# A nanobody against a Hymenolepididae fatty-acid binding protein

The starting design is a nanobody (VHH) that rests its CDR2 on a helix of the target and spreads its CDR3 between that helix and the neighbouring loops. The target is a cytosolic fatty-acid binding protein domain-containing protein from Hymenolepididae. Nothing here is measured in a lab: the structures are predicted, and each effect is judged from the computed interface.

Target sequence: MEPFIGCWKYQTHENFDKFLNCVGVPYLISKIAVRMPASLSFARTENPDEYRTELSTITKTTGGIFKVGEGFQESTMRGGFMDSKIWLEDGVMKQEQNTDKGLIRTTRKIEGDTMFVTYNVGNIDSSQTYVKTS

Starting nanobody: QVQLQESGGGLVQAGGSLRLSCAASGSIASKSPMGWYRQAPGKEREFVATIFSDGIAFYADSVKGRFTISRDNAKNTVYLQMNSLKPEDTAVYYCAVLEWDYNTGKLYADYWGQGTQVTVSS

Numbering is sequential along each chain, not by an antibody scheme, and mutations are always the binder's. Binder Phe52 and Phe58 cover the target helix around Ile32 and Arg35, while CDR3 reaches the target loops at Thr57–Lys60 and Met77–Arg78. Each step modifies the incumbent, the best design so far, and is compared with it.

## The helix face and the CDR3 contacts

Step 1 is F52Y/Y111F. Binder Phe52 lies against target Ile32, Arg35 and Met36, and binder Tyr111 against target Thr59. Predicted affinity is much lower, and the variant cannot be placed reliably. One ring gains a hydroxyl and the other loses one, but no contacts are available to show which matters.

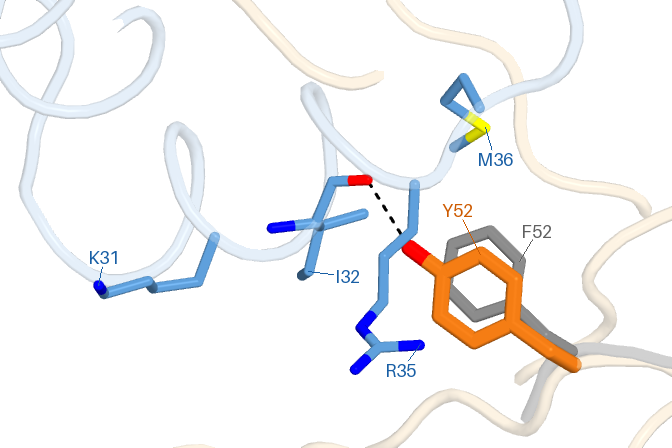
F52Y beside target Ile32, Arg35 and Met36, with the old side chain gray, the new one orange and target residues blue. Dashes in these pictures mark polar contacts in a single prediction; the discussion ignores those that don't recur across predictions.

Step 2, D54W/E99K/D101E/N103T, alters a salt bridge to target Arg35, hydrogen bonds to target Thr57 and Thr59, and contacts along target Thr76–Arg78. The variant falls far behind in the prediction, with no dependable pose. Charge reversal at binder position 99, near target Lys60, is one plausible cause.

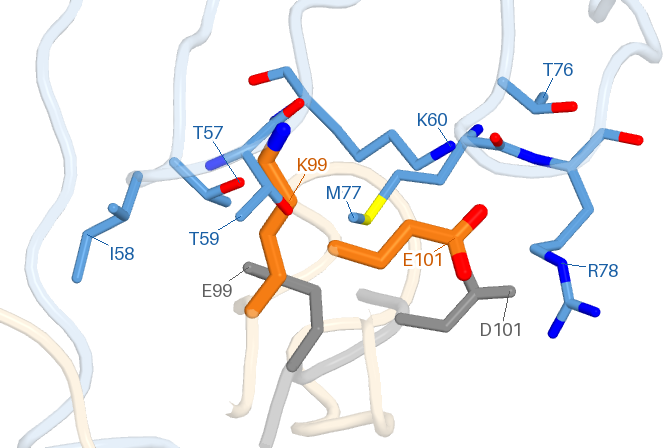
E99K and D101E laid onto the incumbent's pose, near target Thr57, Thr59, Lys60, Met77 and Arg78.

Step 3 makes W100D/N103L. Binder Trp100 sits among target Leu20, Val25, Ile29, Ala33 and Met36, and binder Asn103 hydrogen-bonds to the backbone of target Met77. The pair is predicted to weaken binding greatly. No trustworthy complex emerges, probably because a carboxylate is costly to bury in such a hydrophobic patch.

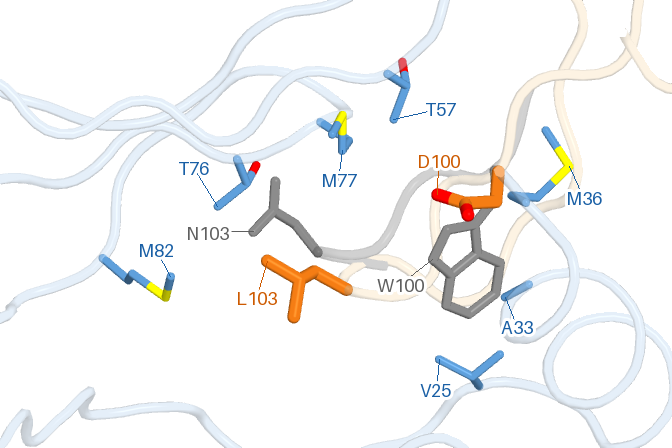
W100D and N103L with target Val25, Ala33, Met36, Thr76 and Met77.

Step 4, K31I/P33T/W100F/N103L, revisits those positions along with binder Lys31, which grazes target Ile58, and binder Pro33, which rests on target Met36. The modelled interaction gets stronger, and this becomes the incumbent. Binder Ile31 settles on target Ile58, and binder Phe100 keeps most of the hydrophobic patch. Binder Leu103 trades the hydrogen bond for packing against target Thr76, Met82 and Thr99. Better nonpolar fit is the likely reason, though no mutation is isolated. Leucine's presence here also points to W100D as the problem in step 3.

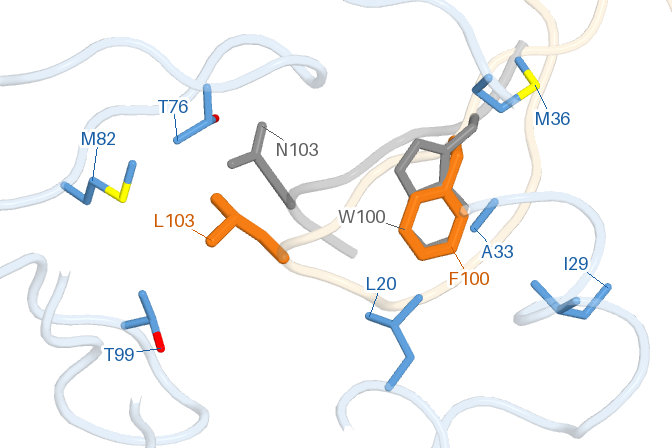
W100F and N103L among target Leu20, Ile29, Ala33, Thr76, Met82 and Thr99.

## The target's loops and strands

Step 5 tries I31K/S32L/I56S/Y108F. Binder Ile31 and Ser32 sit by target Ile58, binder Ile56 on target Arg35, and binder Tyr108 on target Lys60, Met77 and Arg78. The set is expected to hurt. The new phenylalanine keeps the tyrosine's partners, while the serine hydrogen-bonds to target Arg35, which loses contact with binder Phe58. Replacing two isoleucines with polar residues may cost more than that bond returns.

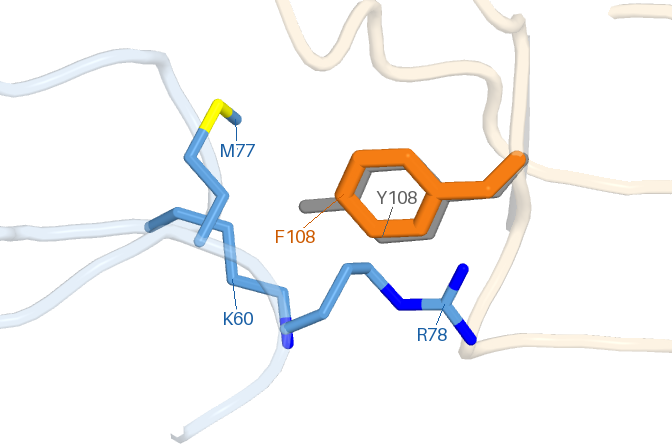
Y108F against target Lys60, Met77 and Arg78.

In step 6, Y102W/Y108G, binder Tyr108 changes together with Tyr102, which now only brushes target Leu55, Met82 and Gln97. Predicted affinity is lower. The tryptophan reaches target Phe16 and Leu55, but the glycine holds no steady contact. Stripping a ring from the target's loops probably outweighs the added packing.

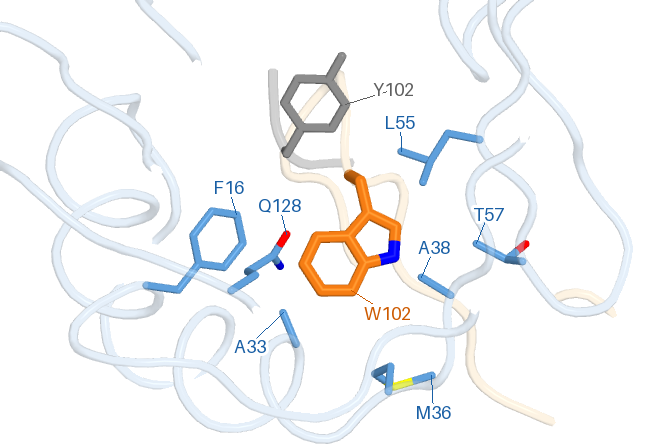
Y102W near target Phe16, Met36, Leu55 and Thr57.

## The helix face and the basic patch

Step 7 is I28L/F58Q. Binder Ile28 touches target Ile58 and Thr59, while binder Phe58 spans target Leu28, Lys31, Ile32 and Arg35. The modelled interaction gets weaker. The leucine loses its hold on the loop, and the glutamine keeps only target Leu28 and Ile32. Either loss of packing could be responsible.

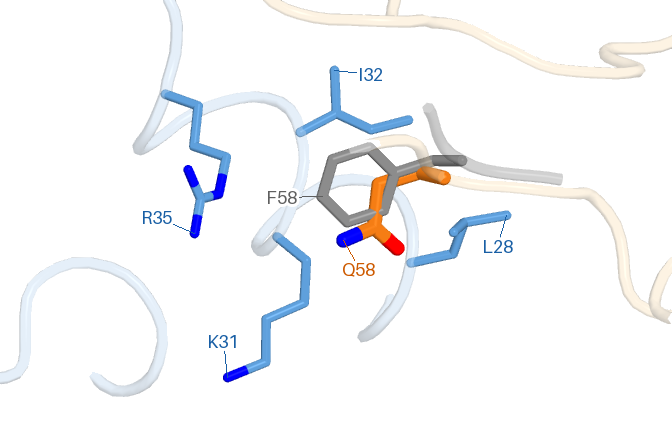
F58Q facing target Leu28, Lys31, Ile32 and Arg35.

Step 8, I28F/F58L/D101K/D110A, changes the same two residues plus binder Asp101, which lies against target Arg78, and binder Asp110, salt-bridged to target Lys60. It is expected to hurt badly, and its placement is uncertain. Removing two acids and adding a lysine beside this basic patch plausibly spoils the charge match.

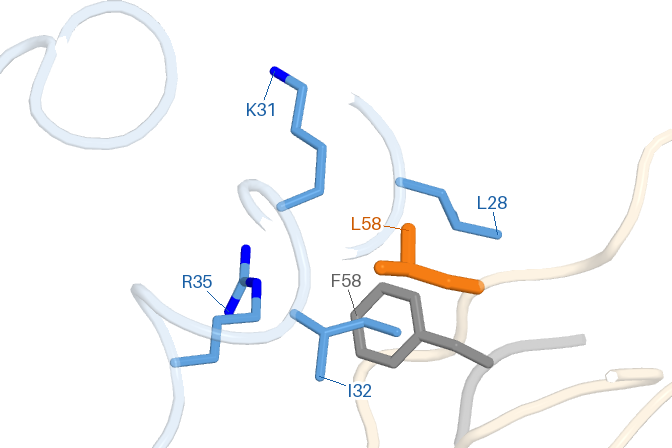
F58L with target Leu28, Lys31, Ile32 and Arg35.

Step 9 introduces I56Y/F58Y/D101I/Y108K. Binder Ile56 and Phe58 share target Arg35, and binder Asp101 and Tyr108 share target Arg78. Predicted affinity drops sharply, and no convincing pose is found. Crowding on the helix and added positive charge near the basic patch are both possible explanations.

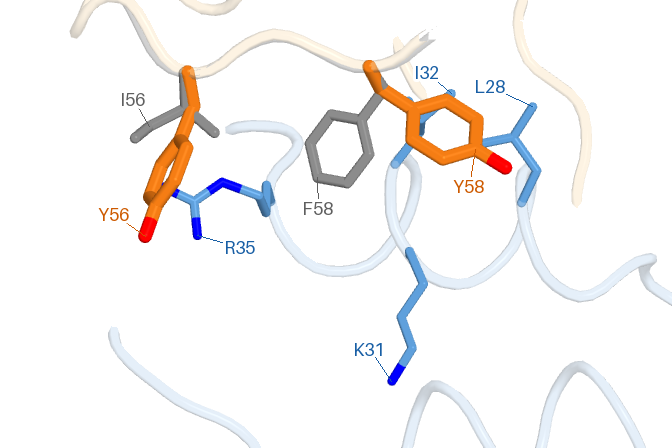
F58Y and I56Y laid onto the incumbent's pose, beside target Leu28, Lys31, Ile32 and Arg35.

Step 10 is S32A/Y108F. Binder Ser32 skims target Ile58, and binder Tyr108 covers target Lys60, Met77 and Arg78. The pair comes out ahead in the prediction and is carried forward. The contacts stay the same, so they do not explain the gain. Each mutation removes a hydroxyl, which may make these side chains easier to bury.

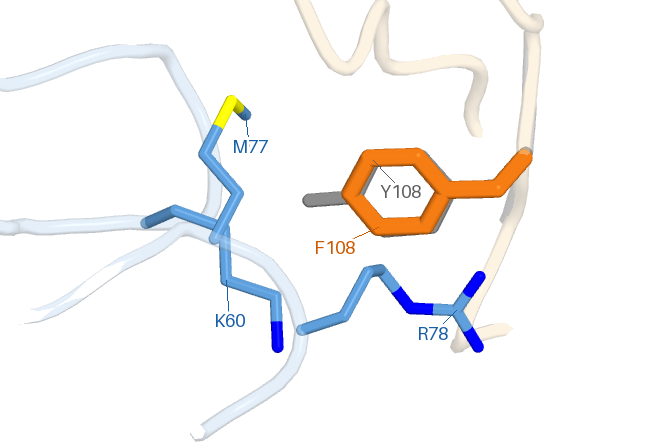
Y108F beside target Lys60, Met77 and Arg78.

Step 11, F52M/F108W, replaces that new phenylalanine and binder Phe52, the ring on target Ile32, Arg35 and Met36. The modelled interaction gets much weaker. The methionine keeps the same partners, but the tryptophan retains only target Arg78. The larger ring may fit the loops poorly, or a flexible chain may cover the helix less well than a flat ring.

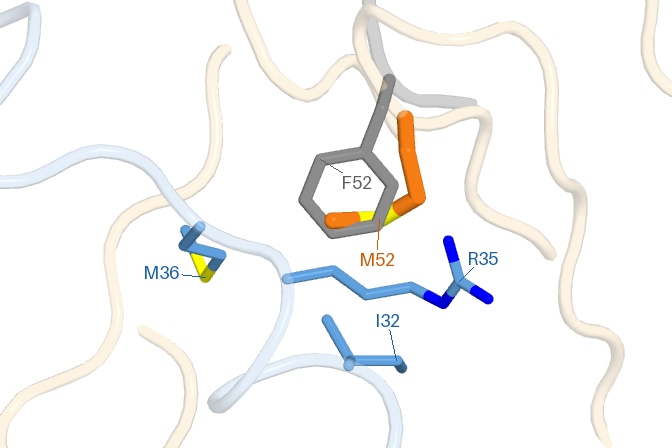
F52M against target Ile32, Arg35 and Met36.

Step 12 makes A32M/D54G/I56V/F108Y. Binder Ala32 lies near target Ile58, binder Asp54 and Ile56 by target Arg35, and binder Phe108 across the loops. The prediction puts this variant far behind. The pose shifts, the glycine has no steady contact, and the tyrosine touches only target Lys60. Since tyrosine spanned the loops in earlier designs, its companion mutations probably contribute.

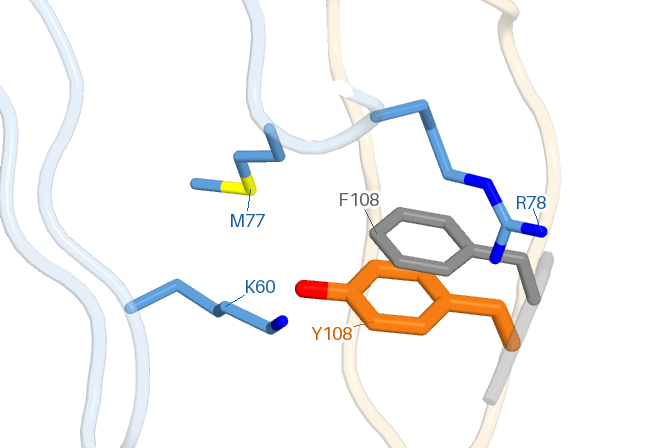
F108Y near target Lys60, Met77 and Arg78.

## The CDR3 tip and the helices

Step 13 is D101N/L103E. Binder Asp101 sits loosely by target Met77 and Arg78, and binder Leu103 contacts target Thr76, Met82 and Thr99. The pair is predicted to weaken binding. The asparagine rests on target Met77, while the glutamate loses target Thr99. A charge may suit the surface around target Met82 less well than leucine does.

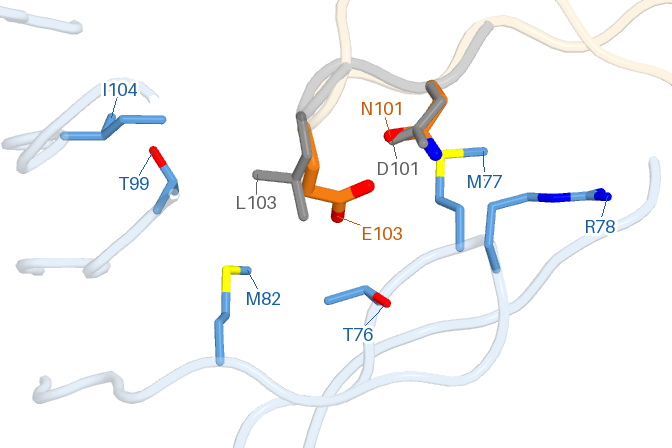
L103E and D101N with target Thr76, Met77, Arg78, Met82 and Thr99.

Step 14, F58Y/L107I, changes binder Phe58 on the helix face and binder Leu107, which meets target Ile29 and Ile32. Predicted affinity is far lower. The isoleucine keeps both partners, but the tyrosine loses target Ile32, and binder Phe100 loses target Leu20 and Ile29. Together, these conservative mutations seem to disturb packing beyond their own sites.

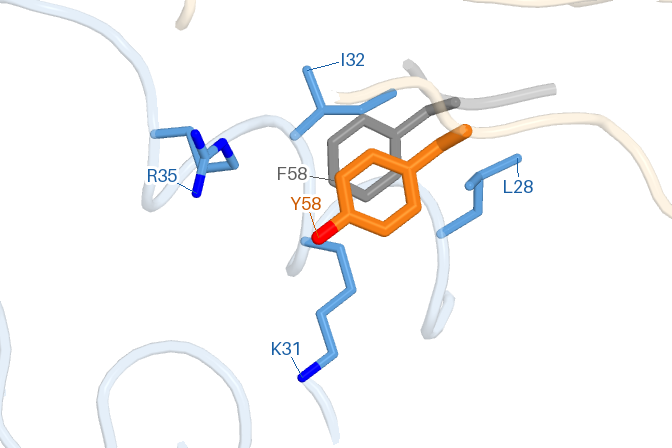
F58Y beside target Leu28, Lys31, Ile32 and Arg35.

Step 15 tries F58Y/Y59S/V97L/Y102P. Besides Phe58, it replaces binder Tyr59, Val97 and Tyr102, which lightly touch target Leu28, Thr59 and the Leu55 region, respectively. It is expected to hurt severely. This time the tyrosine keeps all the phenylalanine's partners, and the leucine meets target Thr59, so contacts explain little. Proline may distort CDR3, or the new hydroxyl may be awkward to bury.

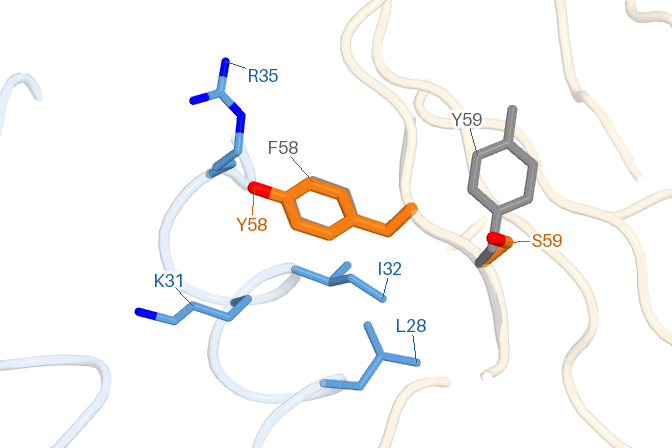
F58Y and Y59S near target Leu28, Lys31, Ile32 and Arg35.

Step 16 is I56W/F100Y/Y102P/D110G. The outgoing residues contact, in order, the target's Arg35, its hydrophobic patch, its Leu55 region (lightly), and its Lys60 and Arg78 (through salt bridges). The variant comes out far behind in the prediction and has no reliable placement. Lost charge pairing, a buried hydroxyl or a constrained loop could each contribute.

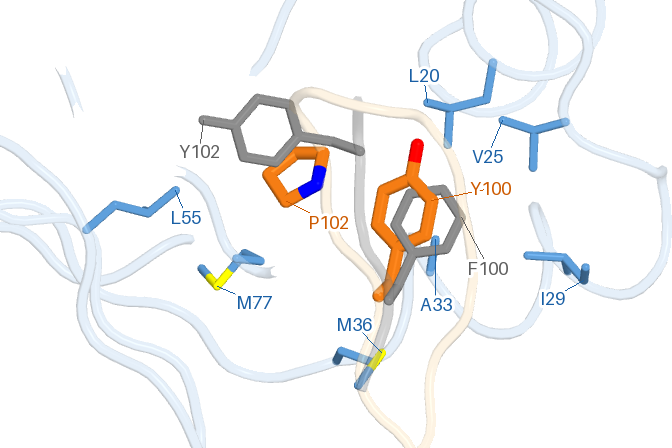
F100Y and Y102P among target Leu20, Ile29, Ala33, Met36 and Leu55.

In step 17, I28Q/G105F, binder Ile28 starts on target Ile58, and binder Gly105 just reaches target Val25 and Ile29. The pair is predicted to strengthen binding and becomes the incumbent. The glutamine makes little contact, while binder Phe105 nestles among target Leu20, Val23, Val25, Thr99, Lys101 and Ile104. Binder Asp101 also gains a hydrogen bond to the backbone of target Met77. Filling this largely nonpolar space is the likely reason, although neither mutation is tested alone.

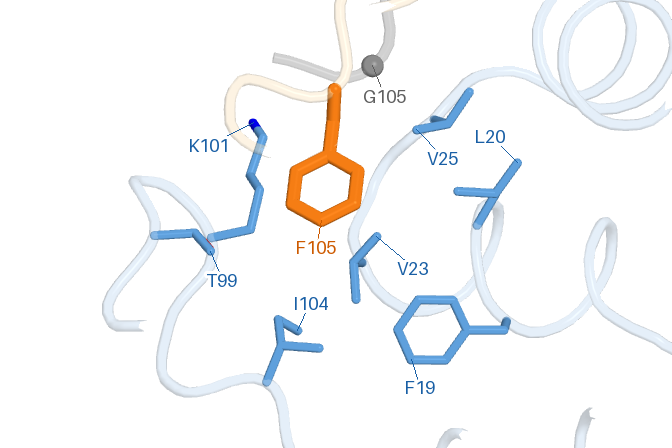
G105F among target Leu20, Val23, Val25, Thr99, Lys101 and Ile104.

Step 18, F100M/D101A, replaces the ring on target Leu20, Val25, Ile29 and Ala33 and the aspartate bonded to target Met77. The modelled interaction weakens greatly. The methionine reaches only target Ile29 and Ala33, and the alanine loses the hydrogen bond. Both losses plausibly matter.

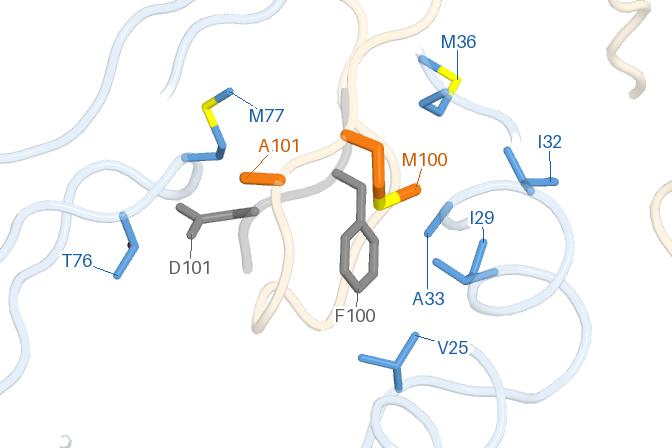
F100M and D101A with target Val25, Ile29, Ala33 and Met77.

## The whole interface

The best design is the incumbent from step 17. It carries I28Q/K31I/S32A/P33T/W100F/N103L/G105F/Y108F, has a confidently modelled interface, and comes out far ahead of the start in the prediction.

Final nanobody: QVQLQESGGGLVQAGGSLRLSCAASGSQASIATMGWYRQAPGKEREFVATIFSDGIAFYADSVKGRFTISRDNAKNTVYLQMNSLKPEDTAVYYCAVLEFDYLTFKLFADYWGQGTQVTVSS

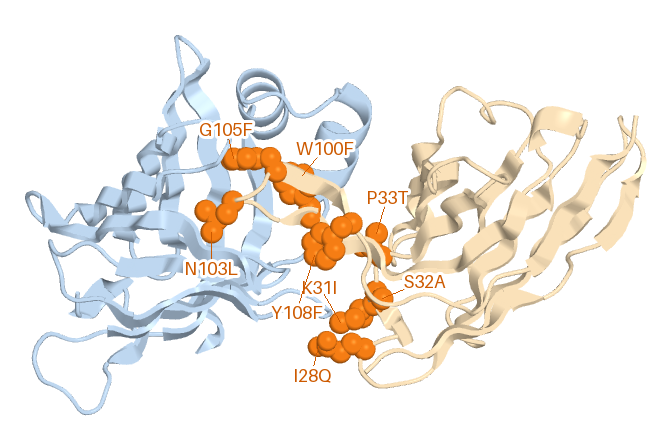
The final complex, with the target pale blue, the binder pale orange and side chains that differ from the start as orange spheres.

The predictions favor hydrophobic coverage of the target's helices. Binder Phe47, Phe52, Phe58 and Leu107 surround target Ile32, while binder Phe100 and Phe105 fill the region around target Leu20 and Val25. Nonpolar side chains also suit binder position 31 against target Ile58, position 103 against target Met82, and position 108, as phenylalanine, across target Lys60, Met77 and Arg78.

Around this core, the favored designs keep their acids. Binder Asp54 pairs with target Arg35, and binder Asp110 with target Lys60 and Arg78. Binder Glu99 hydrogen-bonds to target Thr57 and Thr59, and binder Asp101 to the backbone of target Met77.

The predictions disfavor variants that remove those acids, put lysine near the target's basic patch, or add charge at binder position 100 or 103. The same goes for replacing binder Phe52 or Phe58, even with tyrosine, for proline at 102, and for glycine or tryptophan at 108. Because every step combines mutations, these preferences at single positions remain inferences.